The difficulty of this site was that it was mostly greasy but not uniformly so. A binder had to cover a broad nonpolar surface, built from helices and strands, while also meeting the polar groups of a neighbouring strand and loop. Too little side chain would leave nonpolar surface exposed, and too much could push the two proteins apart. The target was a nitroreductase from Parvularculaceae, a member of an enzyme family that typically uses a flavin cofactor to reduce nitro compounds. The binder was a 67-residue minibinder with a loop at its start and two main helices.

Target sequence: MPDHRRVVPYRFIVFAGEARGRAGSILSTMYGNQNPGADAASLALEQQRFLRAPVVVAVVAKTDPAHKTPEWEQVLCCGAVCHNMLLGASASGFAGQWLTEWYAYDREVLAAFGLAQEERIAGFIYLGTAKEDPLERPRVEAADITTHWQGG

Starting binder sequence: HLIEFVGAQPDGEGGPGSVSPEVLELAERFASVAAALQDPDAPEYEPNLERAMELLRQLMAAAEARQ

Predicted structure:
Amino acid sequence: MPDHRRVVPYRFIVFAGEARGRAGSILSTMYGNQNPGADAASLALEQQRFLRAPVVVAVVAKTDPAHKTPEWEQVLCCGAVCHNMLLGASASGFAGQWLTEWYAYDREVLAAFGLAQEERIAGFIYLGTAKEDPLERPRVEAADITTHWQGG
Amino acid sequence: HLIEFVGAQPDGEGGPGSVSPEVLELAERFASVAAALQDPDAPEYEPNLERAMELLRQLMAAAEARQ
Repeated sequence: MPDHRRVVPYRFIVFAGEARGRAGSILSTMYGNQNPGADAASLALEQQRFLRAPVVVAVVAKTDPAHKTPEWEQVLCCGAVCHNMLLGASASGFAGQWLTEWYAYDREVLAAFGLAQEERIAGFIYLGTAKEDPLERPRVEAADITTHWQGG
Repeated sequence: HLIEFVGAQPDGEGGPGSVSPEVLELAERFASVAAALQDPDAPEYEPNLERAMELLRQLMAAAEARQ
């Protein structure tokens, strides 16, 4: 019989305490290298990104394209993990924020965080107590993104 | 728009003696249990959600313990 083990296409990297500042130093350095002439304020903002929350969790996608489970479904699983962490935070009366800004796609940053070449970030999940309730974002109308199939 | 979090500002909390192994372990456990929340109709869903919520409370208490 083939291997019946379920693929687990994700892993976690936790940034807490001083490690948040060290991550920021990596971001600031890489940002400066990519943006010659960046001012000190911009570099400081990059330095402080992970310091905005007491805990940041990177959800790393480690998909296996050779597995029986299609890689697209493994990617969707990683997205579900990110969403579940937000759901758990909200259910507990805390807040989570799922971010994938420039640093989530920068291979030098990812290598410095310990990602292998084939690994990707599904999201950085910032966790903590929100200072005020999050603002409700505008919604897309369902009719604008829905079609009714008529059989061809 | 970015969420502003309580007690996250840089003030030296990242010093060598301020992060406990407990914070790291709680974060790992929370992420792992949250990842297991797949099917709201499964019998293990509610216990896992409760476990995730308790782990997060403990994590935030440990990580947000700024006096």

In the starting model, the binder's opening loop ran beside the target's Q97 and its T129 to K131 stretch, and F5 reached into a mostly nonpolar patch. Helix 1 covered F12, V14, V81 and M85 of the target, while helix 2 lay over V55, A89 and F94. None of the binding effects, nor the structures behind them, came from an experiment: all were calculated, and whether any of these designs really binds is unknown. Each candidate below was compared with the incumbent, the best design up to that point.

## Candidate 1: F to L at position 5

The predicted effect of this mutation was negative. In the incumbent, loop residue F5 sat among the target's R52, A53, A95, Y126, L127 and G128. The model gave no reliable placement for L5, so its contacts could not be compared. Leucine is smaller than phenylalanine and has no aromatic ring, so it may have filled this patch less completely.

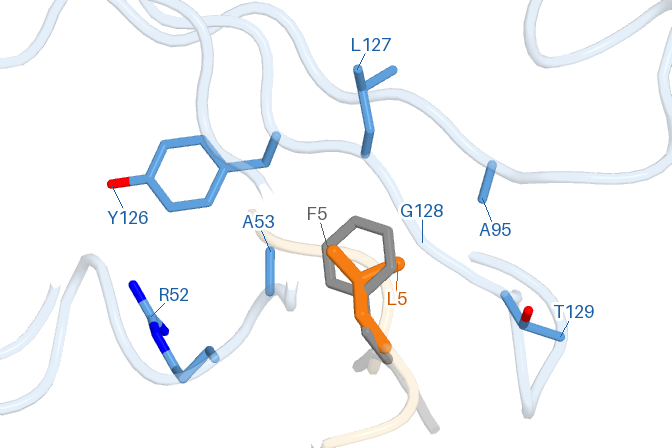
Close-up of F to L at position 5, with the old side chain in gray, the new one in orange, and target residues including R52, A95, Y126 and L127 in blue. Dashes in these pictures mark polar contacts in a single prediction; the discussion ignores those that don't recur across predictions.

## Candidate 2: A to F at position 34

Predicted affinity fell with this mutation. A34, on helix 1, had touched the target's N84 and M85, and its backbone had formed a hydrogen bond to N84. Where F34 would sit was not predicted with confidence. The likely problem was bulk: phenylalanine is far larger than alanine, and this part of the helix lay close to the target.

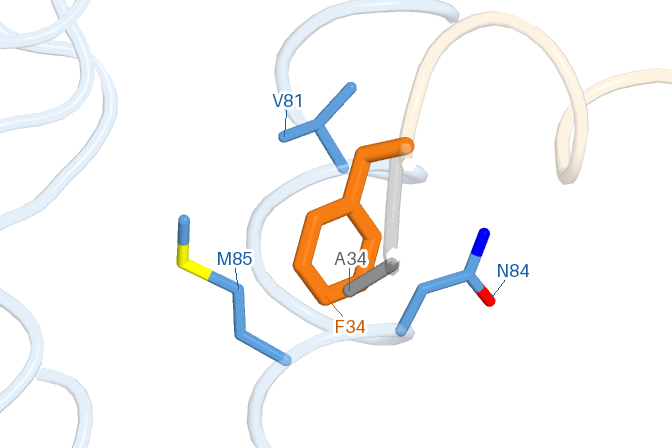
Close-up of A to F at position 34, with target residues V81, N84 and M85.

## Candidate 3: F to W at position 30, S to G at position 32

Together, these two helix 1 mutations had a negative predicted effect. F30 had rested against the target's M85 and L127, whereas S32 had come only marginally near F12. Neither replacement had a dependable modelled position. Tryptophan's greater size may have suited the space beside M85 poorly, but the pair was tested as one, so the loss cannot be assigned to either mutation.

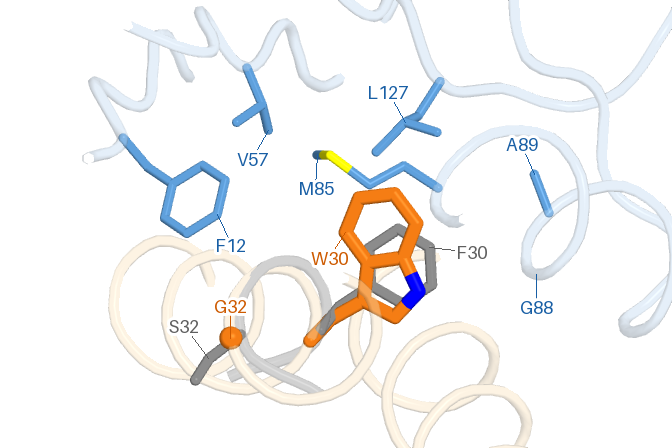
Close-up of F to W at position 30 and S to G at position 32, with target residues including F12, M85 and L127.

## Candidate 4: E to R at position 4

For this mutation, too, the predicted effect was negative. E4, in the opening loop, had paired backbone to backbone with the target's K131 and lain against that lysine. The new arginine could not be placed with confidence. Charge offers a plausible reason: glutamate is opposite in charge to K131, while arginine carries the same charge and would tend to repel it.

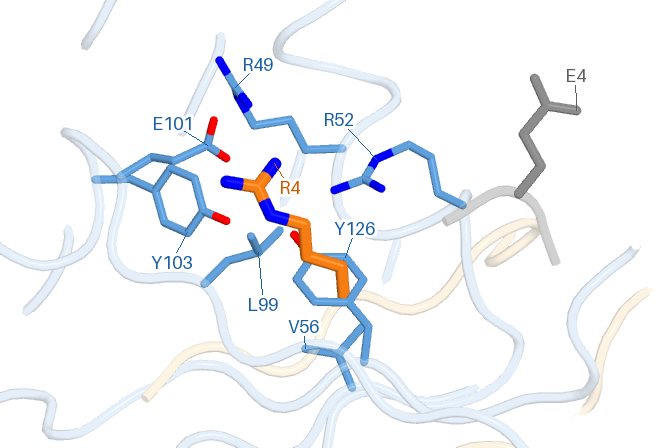
Close-up of E to R at position 4, with the variant laid onto the earlier design's pose and target residues including R52, L99 and Y126.

## Candidate 5: V to K at position 6, M to K at position 53

Predicted affinity rose by a large margin with this pair. In the opening loop, K6 kept V6's backbone pairing with the target's T129 and its contacts with T129 and K131, and also reached A130. On helix 2, K53 still touched A91 but no longer S92, which M53 had contacted. Lysine's longer side chain may account for the added reach at position 6. The contacts changed too little to explain so large a gain, and the two mutations were not separated.

Both lysines were carried forward in the new incumbent.

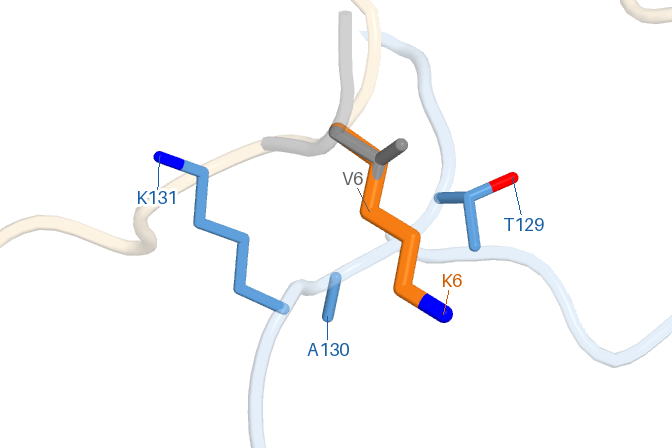
Close-up of V to K at position 6, with target residues T129, A130 and K131.

## Candidate 6: L to V at position 56

This mutation left predicted affinity about where it was. L56, on helix 2, had covered the target's A89 and F94, and the shorter V56 still touched both. Elsewhere, F30 gained a contact with G88 and the backbone of K53 gained a hydrogen bond to S92, while I3 lost its contact with A95. Valine is nonpolar like leucine, which may be why the swap was tolerated. The incumbent kept L56.

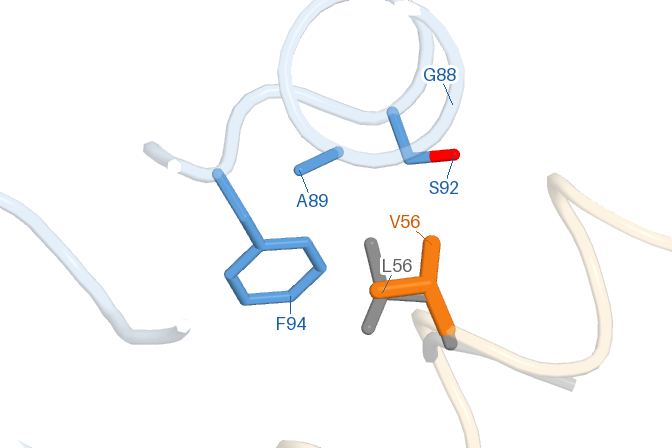
Close-up of L to V at position 56, with target residues G88, A89, S92 and F94.

## Candidate 7: I to Y at position 3, K to E at position 6

The predicted effect of this pair was strongly negative. Y3 kept the loop's backbone hydrogen bond to the target's Q97 and added contacts with G96 and P134, but I3's backbone hydrogen bond to R52 was gone. E6 held its backbone pairing with T129 but no longer touched A130. Farther away, L2 lost R52, R57 lost F94, and E64 lost one of its hydrogen bonds to T129. More contact at position 3 therefore did not mean a better prediction. Tyrosine's bulk may have disturbed the loop, though the share due to each mutation is unknown.

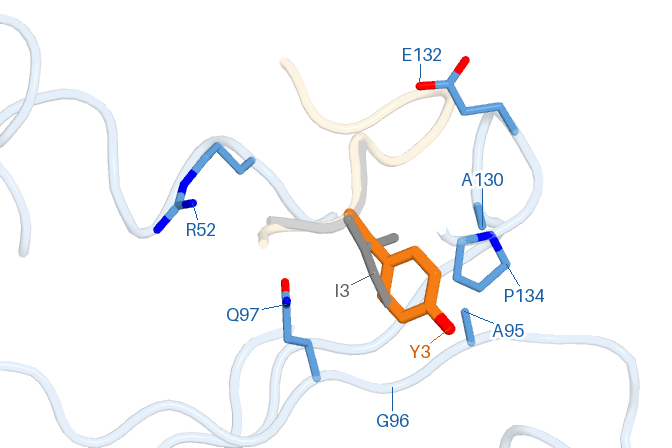
Close-up of I to Y at position 3, with target residues including R52, Q97, A130 and P134.

## Candidate 8: I to F at position 3, F to L at position 5

Predicted affinity fell sharply. F3 still touched the target's A95 and Q97 but lost A130 and the backbone hydrogen bond to R52. L5 kept A53 and G128 and gained P54, yet gave up R52, A95, Y126 and L127. Nearby, E4 gained a salt bridge with K131, while K6 let go of A130 and A8 lost both R52 and A53. The smaller side chain at position 5 plausibly left part of the nonpolar patch uncovered, in keeping with the first candidate. How much position 3 contributed cannot be told.

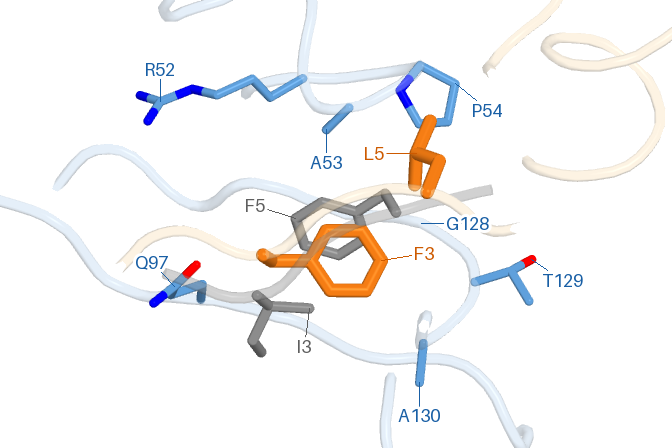
Close-up of I to F at position 3 and F to L at position 5, with target residues including R52, A53, P54 and Q97.

## Candidate 9: A to L at position 31

This mutation had a large negative predicted effect. A31, on helix 1, had touched the target's F12 and M85. L31 kept both and added V57, but its neighbours lost ground: F30 came away from L127, and A34 from N84 and M85. The larger leucine may have pushed the helix out of its close fit, costing more than its one new contact returned.

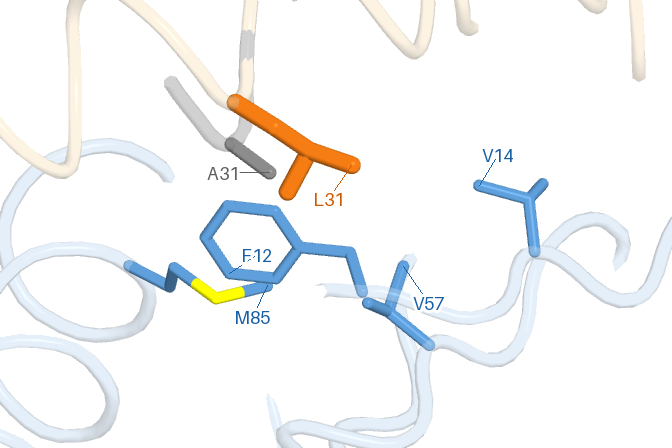
Close-up of A to L at position 31, with target residues F12, V14, V57 and M85.

## Candidate 10: K to E at position 6, K to Q at position 53

With both lysines replaced, predicted affinity dropped steeply. E6 kept the backbone pairing with the target's T129 and still touched T129 and K131, but not A130. Q53 stayed against A91, as K53 had, and A34 lost its contact with N84. Charge alone would suggest that glutamate should suit K131 better than lysine does, yet the prediction went the other way. The contacts do not resolve that puzzle, nor do they show which replacement mattered more.

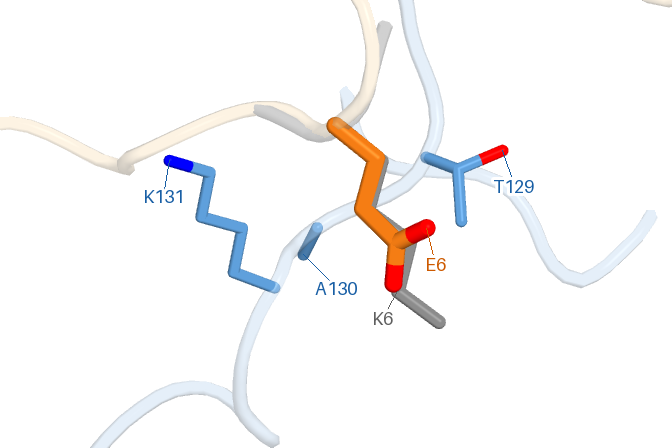
Close-up of K to E at position 6, with target residues T129, A130 and K131.

## Candidate 11: V to K at position 19

Here the predicted effect was close to neutral. V19, in the loop before helix 1, had touched the target's A16 and G17, while K19 made no lasting contact with the target. Losing so small a contact at no clear cost suggests that V19 had contributed little. The incumbent was unchanged.

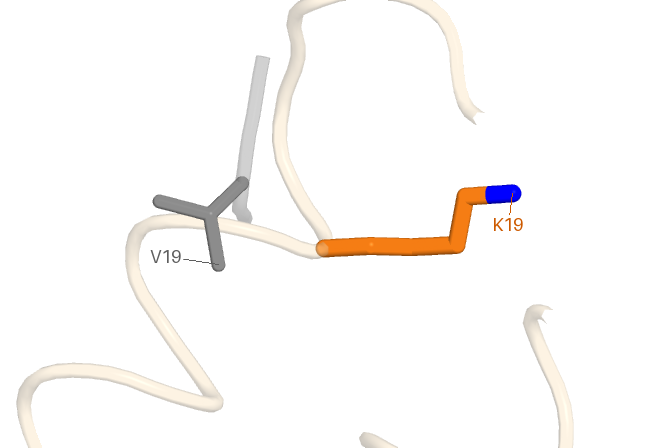
Close-up of V to K at position 19, with the old binder laid onto the new pose and no target residue near enough to be drawn.

## Candidate 12: R to K at position 57

Predicted affinity barely shifted with this mutation. R57, on helix 2, had leaned on the target's F94, and K57 did the same. Both side chains are long and positively charged, which probably explains why the exchange mattered so little. R57 stayed in the incumbent.

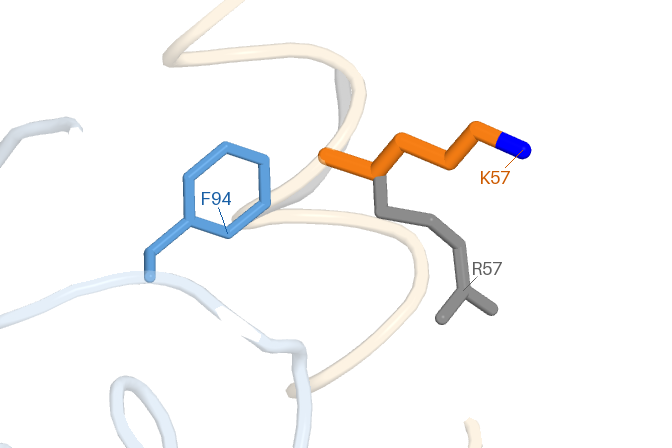
Close-up of R to K at position 57, with target residue F94.

## Candidate 13: E to R at position 28

This charge reversal had a negative predicted effect. Position 28, on helix 1, was at the margin of the interface: both E28 and R28 came only fleetingly near the target's V14. The contacts therefore do not explain the loss.

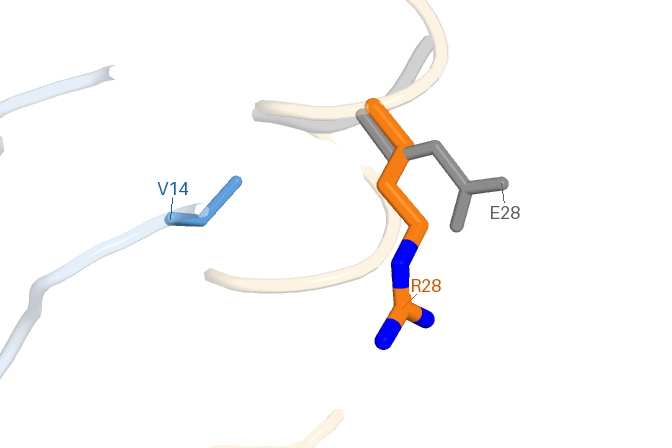
Close-up of E to R at position 28, with target residue V14.

## Candidate 14: A to G at position 34, E to D at position 64

The pair brought a large fall in predicted affinity. A34 had touched the target's N84 and M85, with a backbone hydrogen bond to N84. At the far end of helix 2, E64 had lain against P54 and used its side chain to hydrogen-bond T129, including that residue's backbone. Neither G34 nor D64 had a trustworthy modelled position. Aspartate keeps the negative charge but is shorter, so it may have failed to reach T129. The cost of each mutation remains unknown.

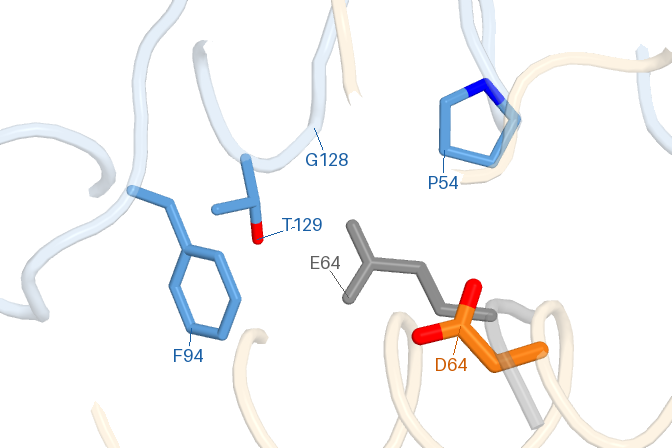
Close-up of E to D at position 64, with target residues P54, F94, G128 and T129.

## Candidate 15: E to V at position 4, F to E at position 5

The predicted effect was strongly negative, and the modelled pose shifted. V4 left the target's K131 and instead paired with the backbone of W98, touching L86 as well. E5 abandoned the whole nonpolar patch that F5 had covered and formed a hydrogen bond to Q97. L2 exchanged R52 and L99 for W98 and T100, and H1 lost its backbone hydrogen bond to Q97. A charged glutamate is poorly suited to a mostly nonpolar patch, which may have helped displace the loop, although V4 changed at the same time.

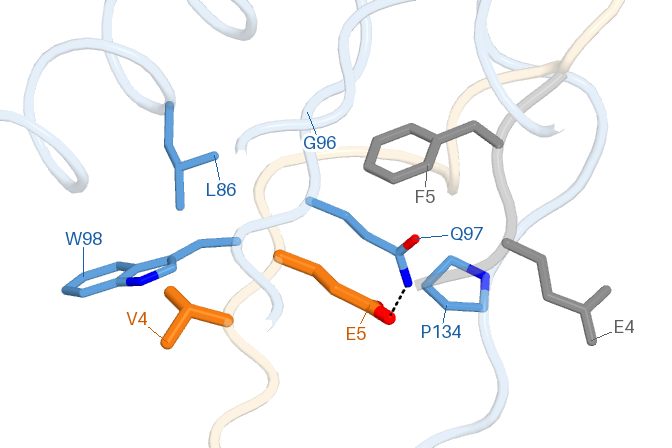
Close-up of E to V at position 4 and F to E at position 5, with the old binder laid onto the new pose and target residues including L86, Q97 and W98.

## Candidate 16: D to E at position 11

There was no real change in predicted affinity. D11, in the long loop before helix 1, had only grazed the target's L51, and E11 had no lasting contact at all. With the charge retained and so little contact to lose, a neutral result was unsurprising. D11 remained in place.

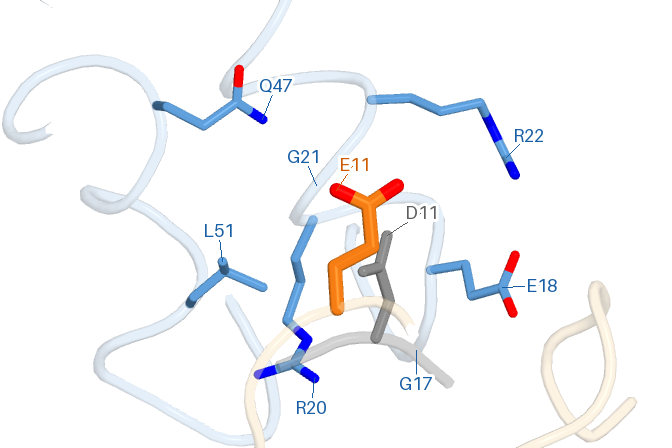
Close-up of D to E at position 11, with target residues including E18, R22, Q47 and L51.

## Candidate 17: F to M at position 30

Predicted affinity fell heavily with this single mutation. F30, on helix 1, had covered the target's M85 and L127, but the model could not settle on a position for M30. Methionine is nonpolar but lacks an aromatic ring, so the flat, rigid shape of phenylalanine may have been what this spot needed.

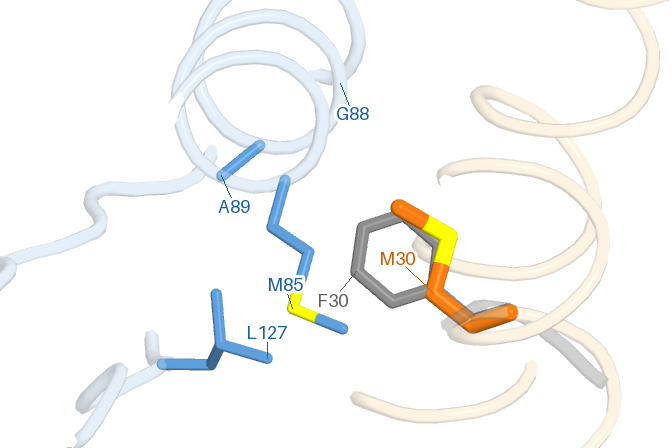
Close-up of F to M at position 30, with target residues M85, G88, A89 and L127.

## Candidate 18: L to M at position 56

The predicted effect of this mutation was positive, by a clear but not large margin. M56 kept L56's contacts with the target's A89 and F94 and added S92 and L127. F30 also gained G88, while I3 lost A95 and the backbone of A34 lost its hydrogen bond to N84. Methionine's longer, flexible side chain probably allowed the wider reach.

M56 joined K6 and K53 in the new incumbent.

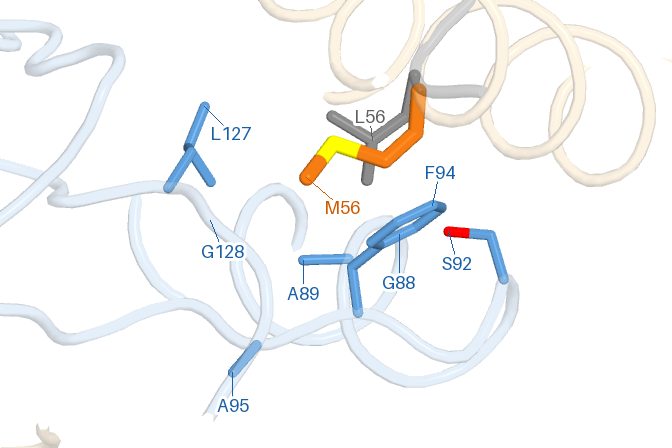
Close-up of L to M at position 56, with target residues including A89, S92, F94 and L127.

## Candidate 19: K to E at position 6, K to Q at position 53

Tested on the M56 background, this pair again had a strongly negative predicted effect. E6 kept the backbone pairing with the target's T129 but lost A130. Q53 stayed against A91 and gained hydrogen bonds, one from its side chain to the backbone of A91 and one from its own backbone to S92. Those additions did not offset the loss, and the contacts do not explain why. The two replacements were again made together.

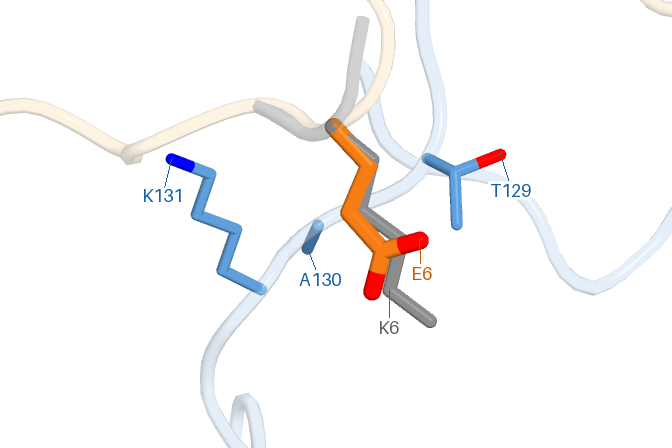
Close-up of K to E at position 6, with target residues T129, A130 and K131.

## The final incumbent

The best design carried three mutations from the start: V to K at position 6, M to K at position 53 and L to M at position 56. Its predicted affinity was far above that of the starting design, and its interface was modelled with confidence.

Final binder sequence: HLIEFKGAQPDGEGGPGSVSPEVLELAERFASVAAALQDPDAPEYEPNLERAKELMRQLMAAAEARQ

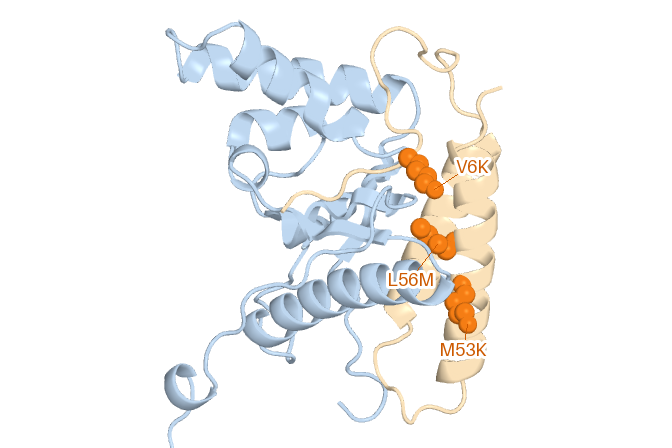
The whole final complex, with the target in pale blue, the binder in pale orange, and the side chains that differ from the start as orange spheres.

## What this target wants from a binder

The predictions favored an aromatic anchor at each of two places. F5 filled the patch around the target's R52, A95, Y126 and L127, and leucine was worse there even as a single mutation. F30 covered M85 and L127, and methionine alone was much worse. Tryptophan at position 30 also did poorly, but only alongside a second mutation.

Between those anchors, helix 1 had to stay slim where it met the target. Alanine was favored over leucine at position 31 and over phenylalanine at position 34. Glycine at position 34 also fell short, though it was paired with a change at position 64.

On helix 2, position 56 called for a nonpolar side chain, preferably a long, flexible one. Methionine reached across A89, S92, F94 and L127, while valine merely matched leucine.

Around the polar edge, the predictions favored glutamate at position 4, beside K131, over arginine. They also favored lysines at positions 6 and 53, but as a pair: neither was tested alone, and simple charge matching does not explain the preference at position 6. Glutamate at position 64, with its hydrogen bonds to T129, appears worth keeping, and so does isoleucine at position 3, but the evidence for both comes only from combined mutations. E28 was also better left alone, for reasons the contacts do not show.

Positions 11, 19 and 57 tolerated the changes tried and offer some freedom. What the predictions warned against was extra bulk on the close face of helix 1, a smaller or charged residue in place of F5, and positive charge at position 4. They also showed that a new contact is no guarantee of a gain: several candidates added one and still fared much worse.